Scientist: The target is a DUF306 domain-containing protein: MKTIIFVMLFSVSALTACNMRKHDQSAQKLTGQWELNYITGPRIAFNGLYPNAKPIINFKENPEEINGNTSCNGFSCKLTIDGNKMTIAEPGPMTMRYCEGGGEKVFLDMLKKVNAYEVKENTLTMLQGDLPLMRFTKK

The starting nanobody, numbered sequentially like the target, is: QVQLQESGGGLVQAGGSLRLSCAASGNISSIYAMGWYRQAPGKEREFVAGIQRGSTDYADSVKGRFTISRDNAKNTVYLQMNSLKPEDTAVYYCAAYDMRTYEFYWGQGTQVTVSS

This is the structural model for those sequences.
Amino acid sequence: MKTIIFVMLFSVSALTACNMRKHDQSAQKLTGQWELNYITGPRIAFNGLYPNAKPIINFKENPEEINGNTSCNGFSCKLTIDGNKMTIAEPGPMTMRYCEGGGEKVFLDMLKKVNAYEVKENTLTMLQGDLPLMRFTKK
Amino acid sequence: QVQLQESGGGLVQAGGSLRLSCAASGNISSIYAMGWYRQAPGKEREFVAGIQRGSTDYADSVKGRFTISRDNAKNTVYLQMNSLKPEDTAVYYCAAYDMRTYEFYWGQGTQVTVSS
């Protein structure tokens, strides 16, 4: 009597879901509050633009908006994220606008230029193409 | 969370007056600023007036006609709208800003219609 053993071939698993997992990990890394510590452009030193409070941004899980403070006023902007691409709309609501020193305008103008981001450990970099515009530290 | 309830909207003739109210309730201990925004059909929501720590600010289009005030005991903000114009026609939204979470809260809106 010959026993025939069928060896079942293991099917190769479809790995098409990797992009969804990578996308979720990127969004998770954004969650929380971030404090500005670098901004490109003006010839005024960072502590000259922000001598008291520094700009702060907050991301919720799966964010569709940025909430924060410009160093002076509260603000909210609509946010679109696609992989490492980031688009920030003009501010919608803001608190009252009496601010001296130009730091608020510099910050808001720079947010408009952002089209990409990168998170490494506790550092968020916002970019225009390959140009770092702003850098934040996680709070 | 924070709940905002507007009242006082309605229909009024040009040159007339209305007073809007917005009562804040819920977890309001860290509400820093309150104010009014408006949205006309097909337009973006725009700032009207704001109040924070007794300081006030107004959109240029309403300066001298509108007055914002706050009753801290009632956690209520008022918008007195005088010399109303047809271009003031919009849905008026109360807003509050929370300093702890960096978030804006919104009411459901109240319709203001100014007829010519």

Every structure and binding outcome here is computed, not measured.

What does I51V/F104I do?

Colleague: It is predicted to impair binding severely. In the binder, CDR2's Ile51 only grazes target Met96, but CDR3's Phe104 rests against target Gly74, Phe75, Ser76, Pro93 and Met94. The mutant has no reliable pose. Losing that ring is the likelier cause, though the substitutions aren't separated.

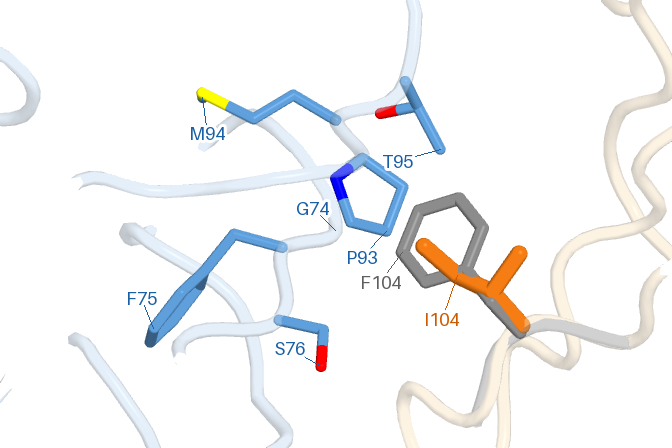
F104I overlaid on the earlier pose near Phe75 and Pro93, with the old side chain gray, the new orange and target residues blue. In every panel, a dashed line is a polar contact in that particular model; the text goes by what most predictions agree on, which may be fewer bonds.

Scientist: And Y97D/F104L?

Colleague: Predicted affinity decreases sharply. The binder's Tyr97, also in CDR3, hydrogen-bonds to the backbone of target Gly68 and lies against Gly74 and Thr95. Neither aspartate nor leucine offers a flat ring, which may be why no convincing complex emerges.

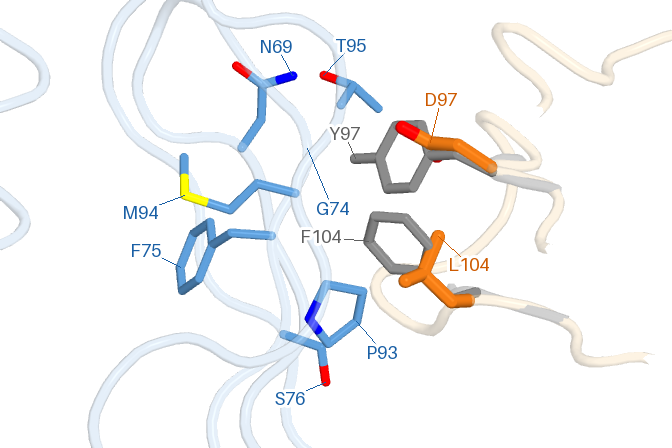
Y97D/F104L overlaid on the earlier pose near target Asn69, Gly74 and Pro93.

Scientist: What about Y97L/Y102R?

Colleague: That mutant is far less likely to bind, by the model. The binder's Tyr102 covers target Gln33, Ile56, Gly68 and Asn69. Leucine drops Tyr97's hydroxyl while arginine brings charge to an uncharged patch, but without a trustworthy pose, either could be responsible.

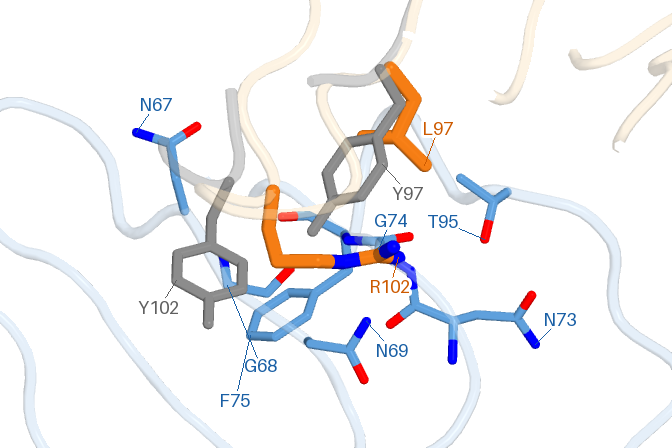
Y97L/Y102R overlaid on the earlier pose near target Gly68, Asn69 and Gly74.

Scientist: How does Y102I/F104I fare?

Colleague: Predicted binding is greatly reduced. Both CDR3 rings become smaller, branched side chains, and the binder finds no dependable placement. The pair may cover too little of the target's strands.

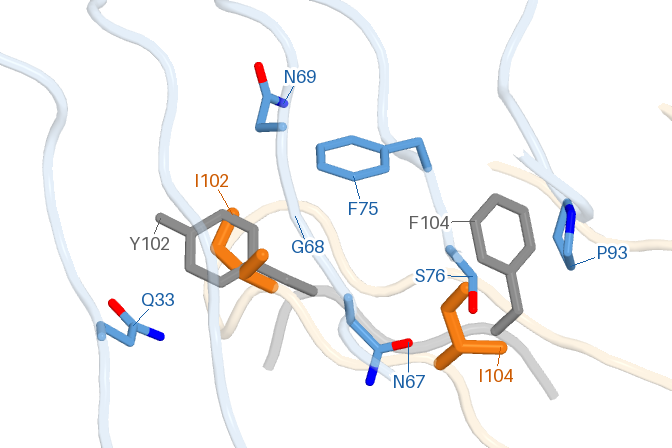
Y102I/F104I beside target Gly68, Phe75 and Pro93.

Scientist: And T101S/E103A, in the same loop?

Colleague: Predicted binding is essentially unchanged. Binder position 101 stays peripheral. Ala103 gives up glutamate's salt bridge to target Lys60 and touches Asn67 instead, while the binder's backbone gains hydrogen bonds to Asn67 and Gly68. The salt bridge seems dispensable, or compensated. We keep the starting sequence.

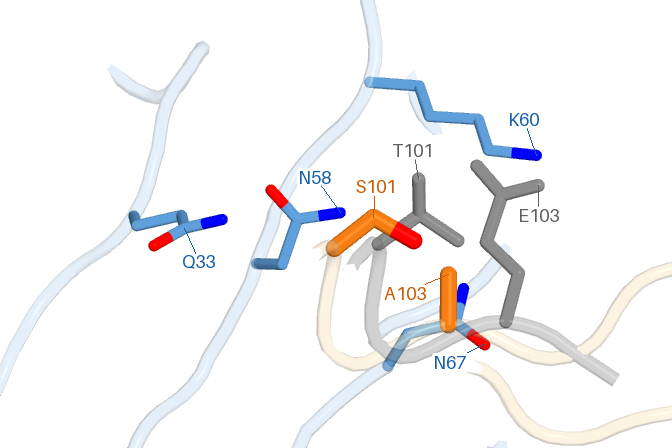
T101S/E103A near target Asn58, Lys60 and Asn67.

Scientist: What happens with Q52M/F104K?

Colleague: It is predicted to diminish binding drastically, with no credible pose. CDR2's Gln52 hydrogen-bonds to the backbone of target Met96, which methionine's side chain cannot replicate. Lysine also puts a charge where Phe104 meets a largely nonpolar surface. Both could be costly.

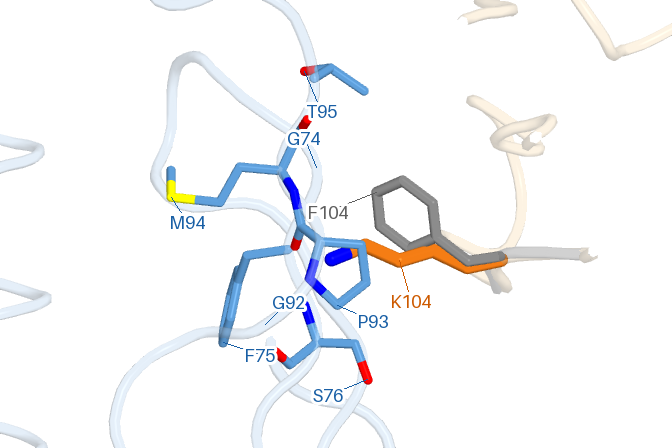
F104K overlaid on the earlier pose near target Phe75, Pro93 and Met94.

Scientist: What about Y102I/F104W?

Colleague: Predicted affinity increases, and this becomes the working design. Trp104 keeps phenylalanine's contacts, extends to target Asn67 and Thr95, and hydrogen-bonds to Phe75's backbone. Ile102 sits against target Asn58 and Gly68, its backbone bonding to Asn58. The binder's Tyr97 switches its hydrogen bond to Asn69, and CDR1's Tyr32 settles against Thr95 and Arg97.

Y102I/F104I differs only at 104, so tryptophan clearly outperforms isoleucine there, probably through its broad ring and hydrogen-bond donor. Ile102's own contribution remains unknown.

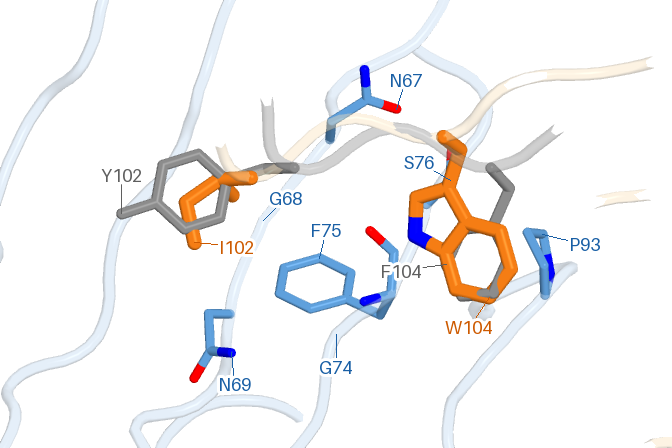
Y102I/F104W beside target Asn67, Gly68, Phe75 and Pro93.

Scientist: From there, what does Y97N/W104V do?

Colleague: The mutant is much less likely to bind, by the model. Asparagine is polar but lacks Tyr97's reach and surface, and valine could cover little of Trp104's patch. With no reliable pose, that explanation is an inference.

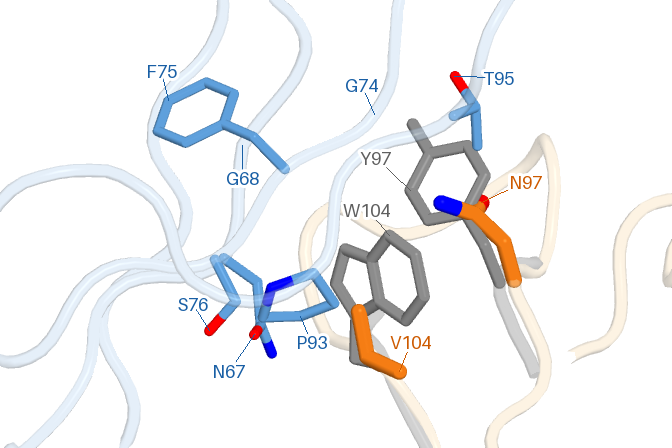
Y97N/W104V overlaid on the earlier pose near target Gly74, Phe75 and Thr95.

Scientist: And D57S/I102L?

Colleague: Predicted binding is reduced. Leu102 lies against target Ile56, Asn67 and Gly68, its backbone bonding to Asn67 instead of Asn58. CDR2's Ser57 gains a hydrogen bond to target Met96's backbone, but the binder's Gln52 loses its own, and Tyr32 leaves Thr95 and Arg97. Those losses may outweigh the gains, though neither substitution can be singled out.

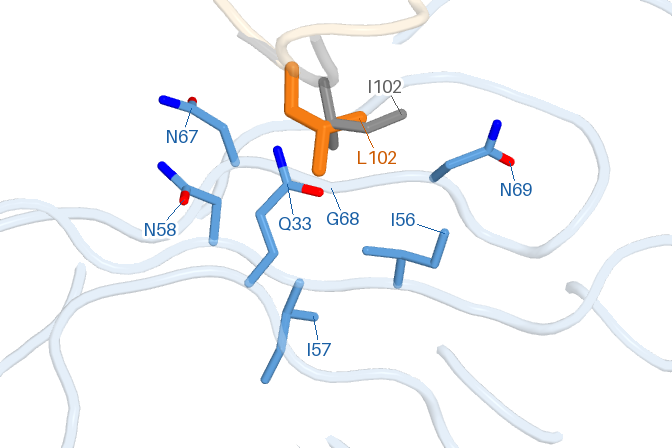
I102L beside target Ile56, Asn58, Asn67 and Gly68.

Scientist: How about I51P/W104Y?

Colleague: It is predicted to impair binding heavily, leaving no settled pose. Proline could distort the binder's strand entering CDR2, and tyrosine is smaller than tryptophan, with its donor placed differently. Tyrosine alone therefore can't be judged.

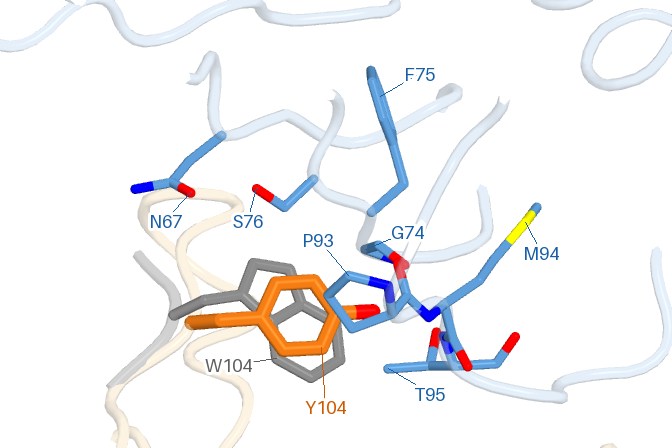
W104Y overlaid on the earlier pose near target Phe75, Ser76 and Pro93.

Scientist: What comes of T101N/E103D?

Colleague: Predicted affinity stays about level. Asn101 keeps the backbone hydrogen bond to target Gln33 and adds one to Asn58. Where Glu103 now simply rests against target Lys60, aspartate forms a salt bridge and also bonds to Asn67. Such polar contacts may barely repay the water they displace. The working design stays.

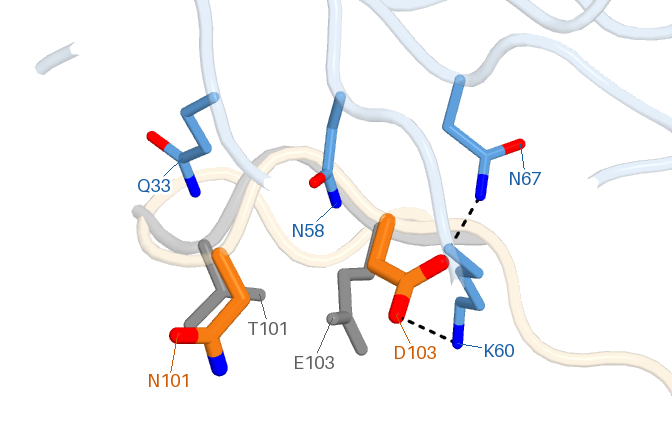
T101N/E103D near target Gln33, Asn58, Lys60 and Asn67.

Scientist: And G50V/E103R?

Colleague: It is predicted to boost binding substantially, and both substitutions join the working design. In CDR2, Val50 presses against target Met96, which glycine hardly reaches. Arg103 hydrogen-bonds to target Asn58 and lies along Lys60 and Asn67. The binder's Tyr37 gains contact with Gly92, and Trp104 trades its bond to Phe75 for a backbone bond to Asn67.

Nonpolar packing and arginine's reach plausibly outweigh the like charge of nearby Lys60, but the credit can't be divided.

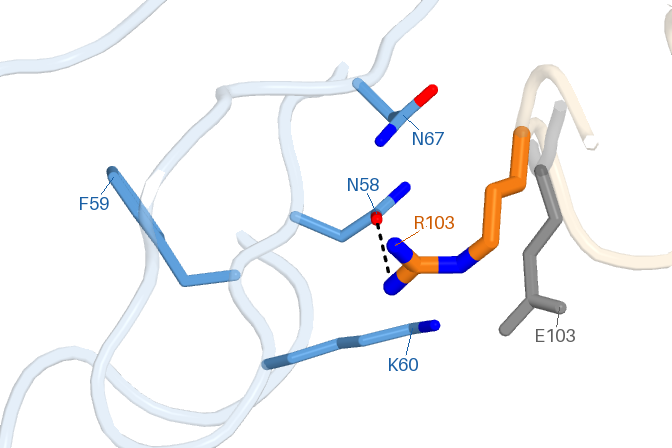
E103R beside target Asn58, Lys60 and Asn67.

Scientist: What does A33Y/Y97F do?

Colleague: Predicted affinity decreases steeply, and no dependable pose remains. CDR1's Ala33 only brushes target Thr95, so tyrosine may crowd that spot. Phe97 keeps a ring but lacks the hydroxyl for bonding to target Asn69.

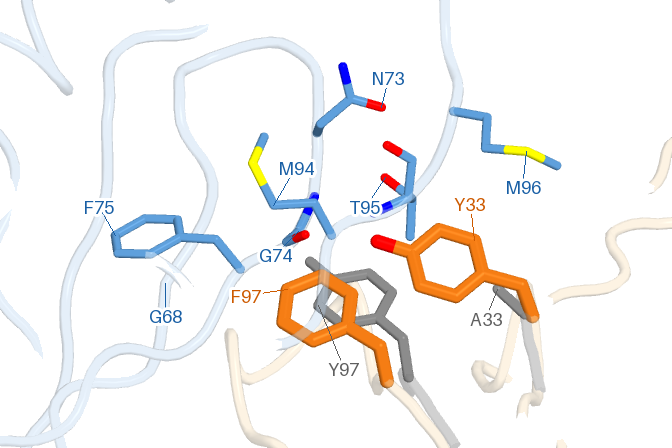
A33Y/Y97F overlaid on the earlier pose near target Gly74, Thr95 and Met96.

Scientist: And A33Y/R103E?

Colleague: Predicted binding is strongly reduced. Tyr33 contacts target Thr95, but the binder's Tyr32 loses Thr95 and Arg97, and Tyr37 loses Gly92. Glu103 touches only Lys60, giving up Asn58 and Asn67. Displacement by the bulky ring and the loss of arginine could both contribute.

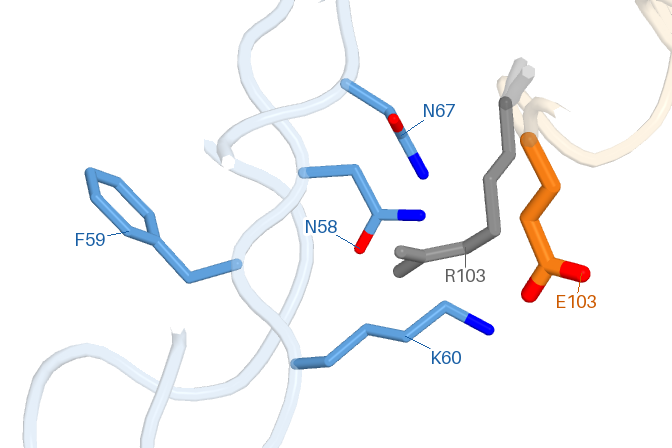
R103E beside target Asn58, Lys60 and Asn67.

Scientist: What about M99L/T101S?

Colleague: Predicted binding is practically unchanged. CDR3's Met99 only skims target Arg97, and leucine makes no lasting contact. Ser101, like threonine, just brushes target Asn58. Both positions seem peripheral, and neither substitution is kept.

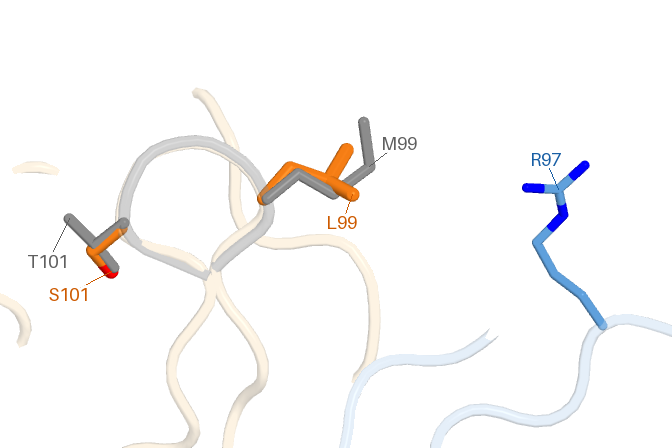
M99L/T101S with target Arg97.

Scientist: Which design is best overall?

Colleague: The one carrying G50V/Y102I/E103R/F104W. Its predicted binding is greatly improved over the start, though the modelled interface is only moderately confident: QVQLQESGGGLVQAGGSLRLSCAASGNISSIYAMGWYRQAPGKEREFVAVIQRGSTDYADSVKGRFTISRDNAKNTVYLQMNSLKPEDTAVYYCAAYDMRTIRWYWGQGTQVTVSS

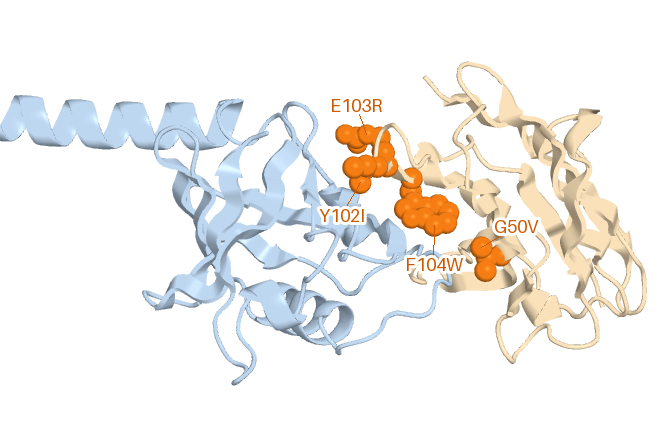
The final complex, with the target pale blue, the binder pale orange and substituted side chains as orange spheres.

Scientist: So what does this target want from a binder?

Colleague: The predictions favor a CDR3 lying against the target's strands. Tryptophan at 104 covers the patch around target Phe75 and Pro93, and tyrosine at 97 reaches Asn69, Gly74 and Thr95. Isoleucine fits at 102, and long, polar arginine at 103 reaches Asn58.

The target's loop from Gly92 to Arg97 is held by the binder's Tyr32, framework Tyr37 and Trp106, and CDR2, where nonpolar Val50 and hydrogen-bonding Gln52 meet Met96.

The predictions argue against aliphatic or charged residues at 104, replacing Tyr97, and bulk at 33, although each was tested alongside another substitution. Changes at 99 and 101, or a salt bridge to target Lys60, show no predicted benefit.